The binder covered a mostly helical surface on its target, a rhodanese domain-containing protein. Nonpolar and aromatic side chains filled the middle of this patch, with charged and polar groups around the rim. The binder itself was a helical minibinder of 75 residues.

Target sequence: MCDTVAVRTIRELDALPDGTKIVILDKRDTPLFKRGGDWYSPTKTATQNMIAYVNARRWGVRVIERGTEQ

Starting binder sequence: SELDDVIDEALQRVFDKYGKKIKSFGEFMRLFRKMFKKIAKELGLEYLLGEISFKAVEREWREPFREFMKNRARS

Modelled complex:
Amino acid sequence: MCDTVAVRTIRELDALPDGTKIVILDKRDTPLFKRGGDWYSPTKTATQNMIAYVNARRWGVRVIERGTEQ
Amino acid sequence: SELDDVIDEALQRVFDKYGKKIKSFGEFMRLFRKMFKKIAKELGLEYLLGEISFKAVEREWREPFREFMKNRARS
């Protein structure tokens, strides 16, 4: 049985390849994508790494699309 | 909750405004506390200052901040 466990830890987030798209399971389903080893919002230019790290622990993260780059 | 909402907003604003300039966890926590207070005041939610535990926030956010700084240093 495949376990669709939400990603929560920094290690799990860092292990996701570039091109990965995730949703933080907060009340707004905040979308982020990984590019160049960093997490970004579609609507902001600043990296969102701290937001991803904090809120994955608080709420969990669902992987929408796994990237193909390492 | 209102507390979670103000925490999330303060965190977002600190990184939107200061993300590239933050040099230490102490500086980050000072900016976060200041931003939290500002937002709580703007929204008429000053009672949240009595509900938030900044020490608990510091304890939980230290490791995420350390990893953020490592990632930024590699860019």

All the structures and binding effects described here were computed, not measured. Each trial made one substitution in the baseline, meaning the best design up to that point.

The first trial changed Leu11 to Ile in the binder's first helix. Versus the baseline, this variant was predicted to be the weaker binder. Leucine had rested against the target's Ile51 and Val54. Isoleucine branches closer to the backbone and may have fitted less comfortably, but the variant could not be placed reliably on the target, so the cause stayed uncertain.

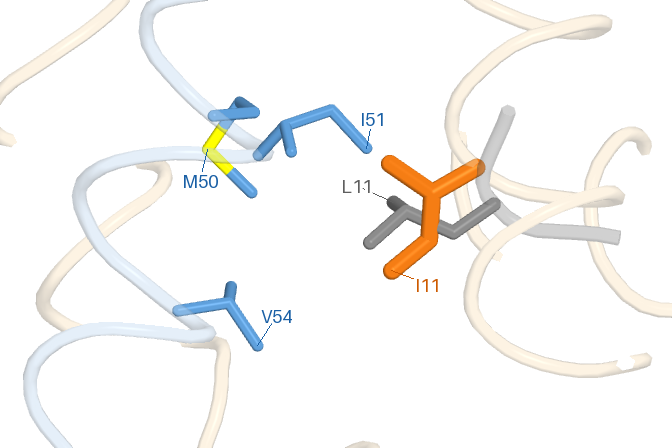
Leu11 to Ile, with the old side chain in gray, the new one in orange, and target residues Met50, Ile51 and Val54 in blue. The close-ups each come from a single predicted structure, whose polar contacts are dashed; only those that persist from model to model count as bonds in the text.

Next came Trp61 to Leu in the fourth helix, which I'd call a predicted loser for binding. Tryptophan had lain against the target's Met50 and Val54. No dependable bound structure emerged with leucine, though a smaller side chain would plausibly cover less of that nonpolar surface.

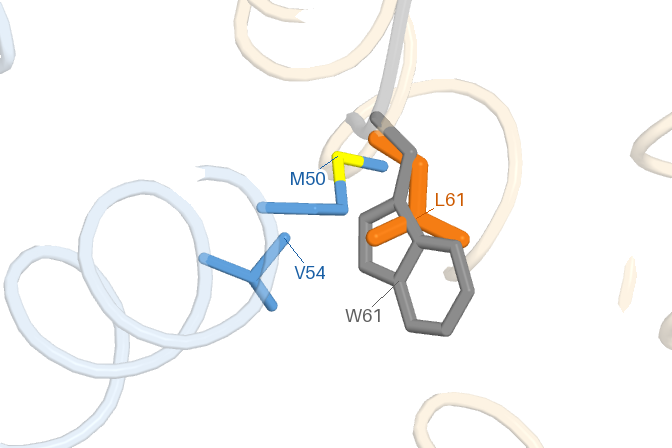
Trp61 to Leu, beside target residues Met50 and Val54.

When the third trial changed Pro64 to Trp in the same helix, the result was far looser predicted binding. Proline had nestled among the target's Ile10, Met50, Tyr53, Val54 and Arg57. Such a surrounded position probably had no room for tryptophan, although the modelled complex was too uncertain to confirm a clash.

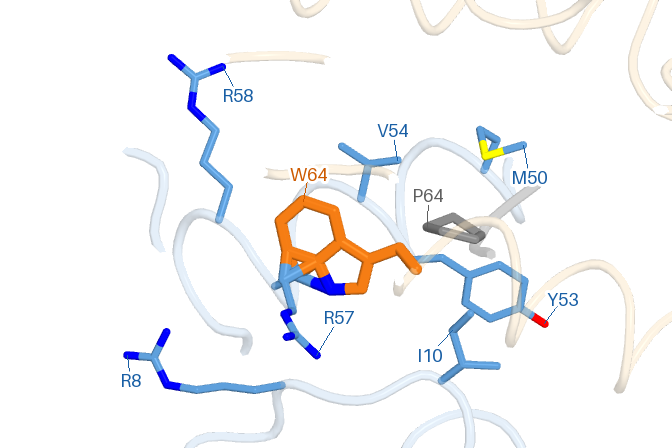
Pro64 to Trp, among target residues including Ile10, Met50, Tyr53, Val54 and Arg57.

Taken alone, the neighboring substitution, Phe65 to Leu, was expected to hold the target less tightly than the baseline. Phenylalanine had touched the target's Met50, and aromatic rings pair well with methionine's polarizable sulfur. Losing that pairing may have mattered, but leucine's own contacts could not be established.

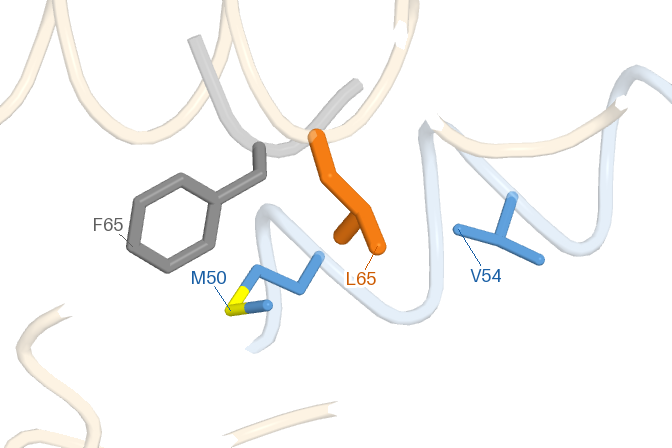
Phe65 to Leu, with target residues Met50 and Val54.

With Asn71 to Lys, farther along the fourth helix, predicted engagement of the target intensified. Asparagine had formed a hydrogen bond with the target's Tyr53. Lysine instead made a salt bridge to the target's Asp14 and a hydrogen bond to the backbone of Gly37. Its reach and positive charge apparently outweighed both the lost bond and a lost contact between binder Trp61 and target Met50. Lys71 joined the baseline.

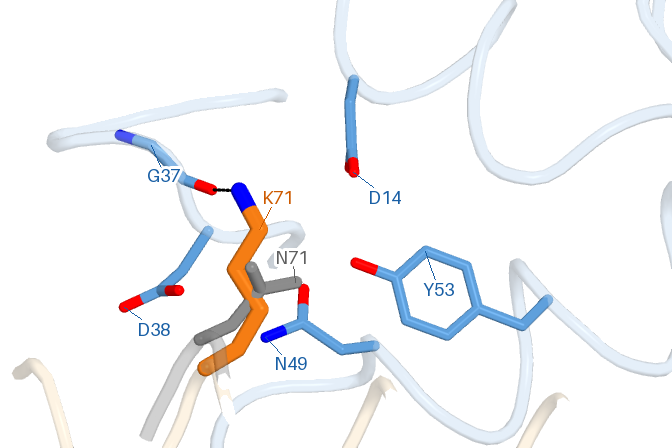
Asn71 to Lys, with target residues Asp14, Gly37, Asp38, Asn49 and Tyr53.

The sixth trial changed Asp4 to His in the first helix. Against the new baseline, this was computed to be the weaker binder. Aspartate had paired with the target's Arg58 and leaned on Trp59, whereas histidine only grazed them. The binder's Asp8 also lost its salt bridge to Arg58, suggesting that the two acidic side chains had held that arginine together.

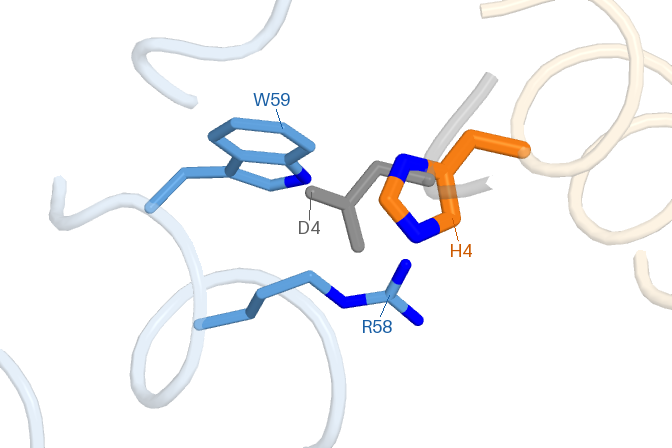
Asp4 to His, beside target residues Arg58 and Trp59.

I'd call Glu67 to Ala, in the fourth helix, a predicted winner for binding. Both side chains sat against the target's Ile10 and Tyr53, so the contacts did not explain the gain. Alanine favors helices, and it may also have spared the cost of keeping a charge beside nonpolar surface. Ala67 was carried forward with Lys71.

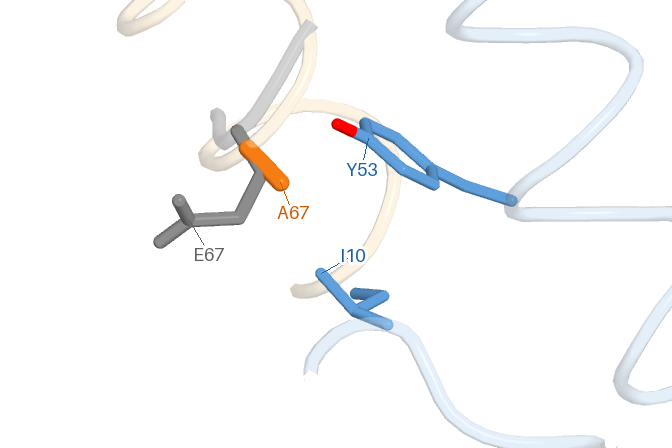
Glu67 to Ala, next to target residues Ile10 and Tyr53.

Changing Glu63 to Asp, a helical turn away, gave roughly steady predicted binding. Glutamate had contacted the target's Ile10 and formed a salt bridge with Arg57. The shorter aspartate merely brushed Ile10, and the binder's Pro64 lost touch with Arg57 too. These contacts seemed to contribute little on balance. The baseline kept Glu63.

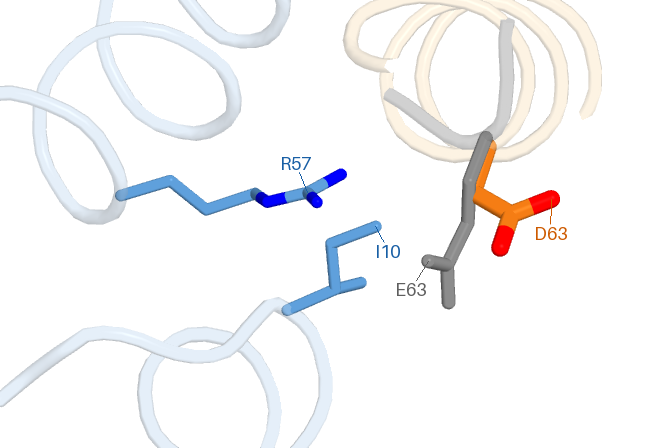
Glu63 to Asp, with target residues Ile10 and Arg57.

On its own, Phe15 to Tyr in the first helix was expected to bind the target more tightly than the baseline. Phenylalanine had contacted the target's Met50. Tyrosine kept that contact, settled against Thr47, Gln48 and Ile51, and hydrogen-bonded to both the side chain and backbone of Thr47. The added hydroxyl probably anchored the ring where the target's nonpolar helix met a polar loop. Binder Gln12 stopped resting on target Lys44, as did binder Pro64 on target Met50, but Tyr15 entered the baseline.

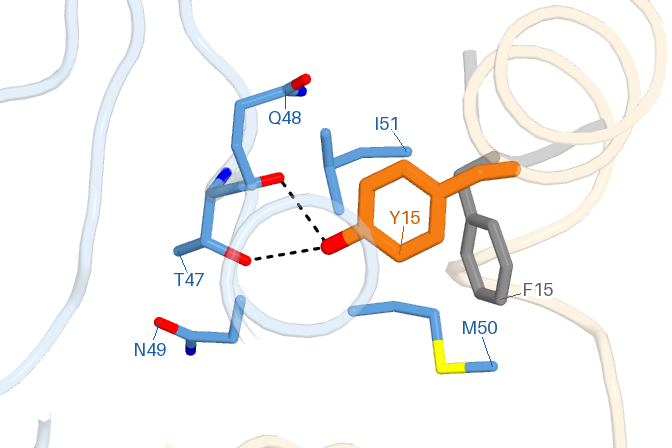
Phe15 to Tyr, alongside target residues Thr47 through Ile51.

In the tenth trial, which changed the adjacent Asp16 to Gln, modelled engagement of the target waned. Aspartate had made a salt bridge with the target's Lys44, which neutral glutamine scarcely touched. The hydrogen bond from binder Gln12 to target Gln48 also disappeared. A polar group without the charge was apparently not enough here.

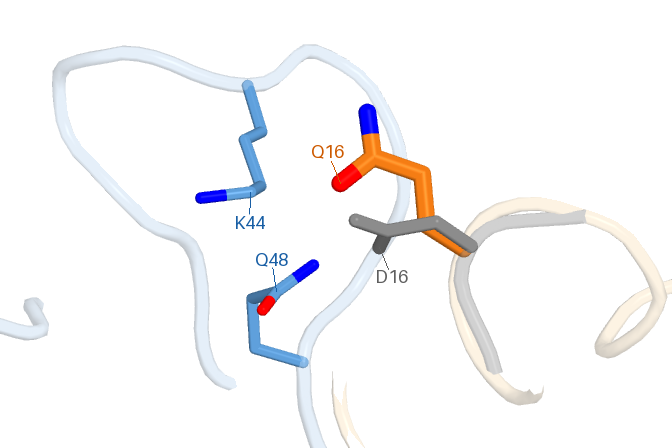
Asp16 to Gln, with target residues Lys44 and Gln48.

Versus the baseline, Ser1 to Pro, in the loop at the binder's tip, was predicted to make about as good a binder. Serine had made only glancing contact with the target's Lys27, while proline formed a backbone hydrogen bond to it. A bond at a mobile chain end may be worth little, and the substitution was not kept.

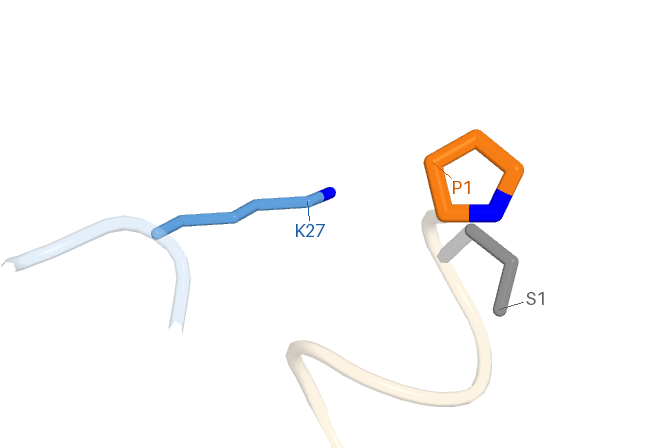
Ser1 to Pro, near target residue Lys27.

I'd call Gln12 to Asp, in the first helix, about neutral for predicted binding. Glutamine had hydrogen-bonded to the target's Gln48 and lain against Ile51. Aspartate exchanged these for a salt bridge with the target's Arg28, while binder Asp5 settled against target Lys27. The gains and losses seemed to cancel, and Gln12 stayed.

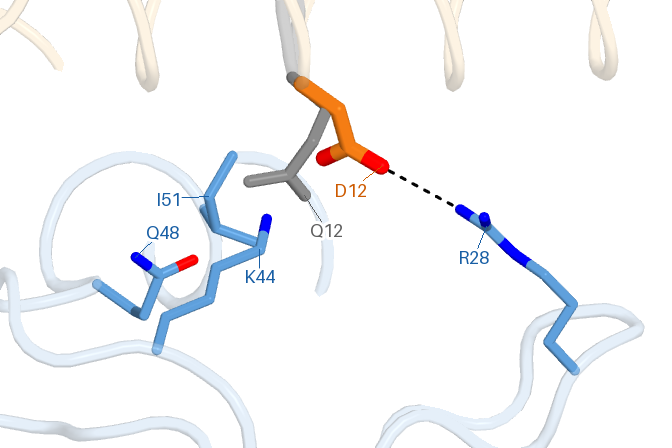
Gln12 to Asp, with target residues Arg28, Lys44, Gln48 and Ile51.

When Leu11 to Ile was tried again, now alongside Tyr15, Ala67 and Lys71, predicted binding held about steady. Isoleucine retained leucine's contacts with the target's Ile51 and Val54 and added Met50, while binder Asp8 met target Trp59. The same substitution had hurt the starting design, so an interface better secured elsewhere may have become more forgiving. Leu11 remained.

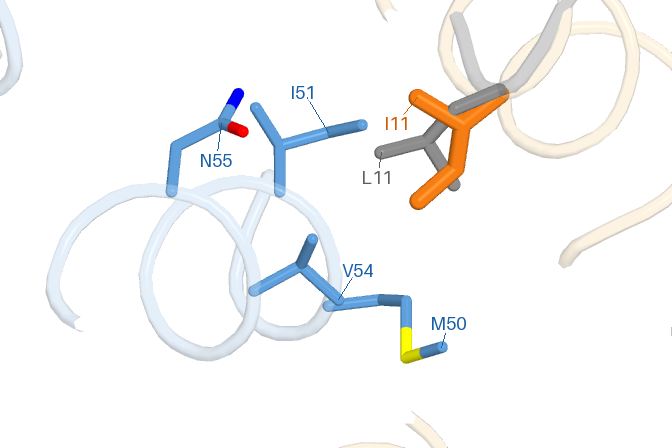
Leu11 to Ile, with target residues Met50, Ile51, Val54 and Asn55.

Taken alone, Ser1 to Gln was expected to bind about as tightly as the baseline. Like serine, glutamine only skimmed the target's Lys27, so its extra length seemed to offer nothing. Binder Asp5 gained some contact with that lysine, to no evident effect, and Ser1 stayed.

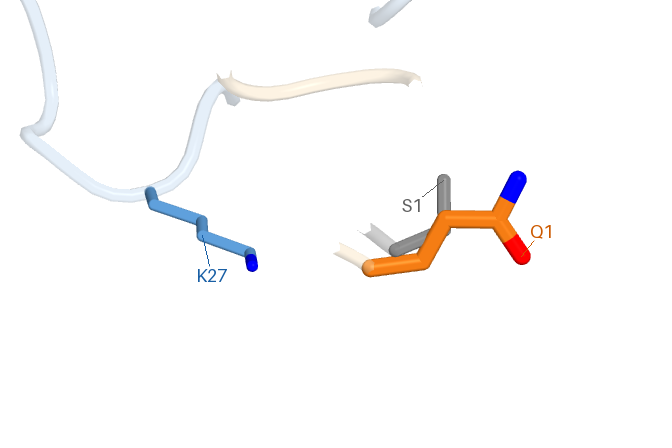
Ser1 to Gln, near target residue Lys27.

With Tyr15 to Gly, computed engagement of the target weakened. Tyrosine's hydrogen bonds to the target's Thr47 vanished along with its ring contacts, and glycine made no lasting contact of its own. Binder Gln12 also lost its bond to target Gln48, although binder Pro64 regained target Met50. Glycine's flexibility may have further unsettled the first helix.

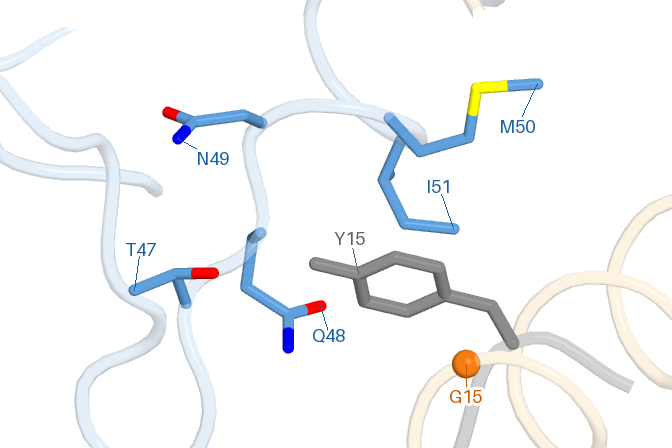
Tyr15 to Gly, alongside target residues Thr47 through Ile51.

Compared with the baseline, the Tyr15 to Trp variant was predicted to be a far weaker binder. Of tyrosine's partners on the target, tryptophan kept only Met50. That methionine regained contact with the binder's Pro64 but lost it with Phe68. The larger ring lacked the hydroxyl for Thr47 and may also have disturbed the surrounding fit, which could explain why it cost more than having no side chain.

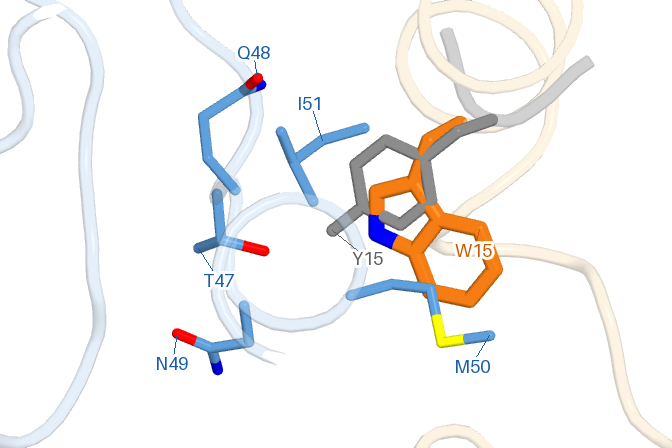
Tyr15 to Trp, alongside target residues Thr47 through Ile51.

I'd call Phe28 to Leu, in the second helix, a predicted loser for binding. Phenylalanine had pressed against the target's Met50, which leucine hardly reached. New contacts elsewhere did not compensate: binder Asp8 hydrogen-bonded to target Trp59, and binder Pro64 and Lys71 touched target Met50 and Tyr53, respectively. As at position 65, the methionine seemed to prefer an aromatic neighbor.

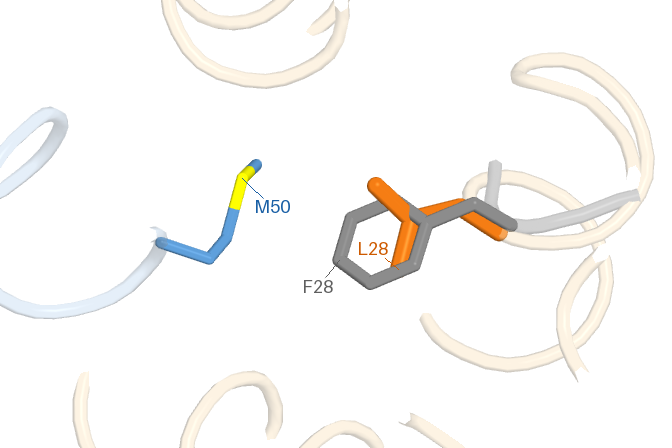
Phe28 to Leu, beside target residue Met50.

The best design overall combined Phe15 to Tyr, Glu67 to Ala and Asn71 to Lys. It was predicted to bind far better than the start, with a confidently modelled interface.

Final binder sequence: SELDDVIDEALQRVYDKYGKKIKSFGEFMRLFRKMFKKIAKELGLEYLLGEISFKAVEREWREPFRAFMKKRARS

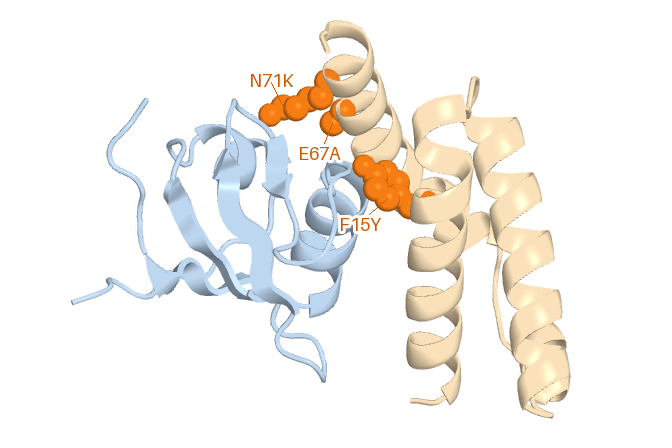
The whole final complex, with the target in pale blue, the binder in pale orange, and side chains that differ from the start as orange spheres.

For this target, the predictions favored a close nonpolar fit over Met50, Ile51 and Val54. On the binder, that meant aromatic rings at 28, 61 and 65, where leucine fell short each time, with the untested Phe68 also contacting Met50. Compact proline suited position 64, and leucine suited 11, where isoleucine was tolerated only in the improved design. Position 15 did best with tyrosine, which supplied both a ring and a hydroxyl for the target's Thr47. Glycine at 15 was a choice to avoid, and tryptophan at 15 or 64 even more so.

Around the rim, the predictions favored complementary charges: binder Asp4 facing target Arg58, Asp16 facing Lys44, and Lys71 facing Asp14. Against the target's Ile10 and Tyr53, a small, uncharged alanine was preferred to glutamate at 67. Binder positions 1, 12 and 63 tolerated the substitutions tried, whereas the negative charges at 4 and 16 were best left in place.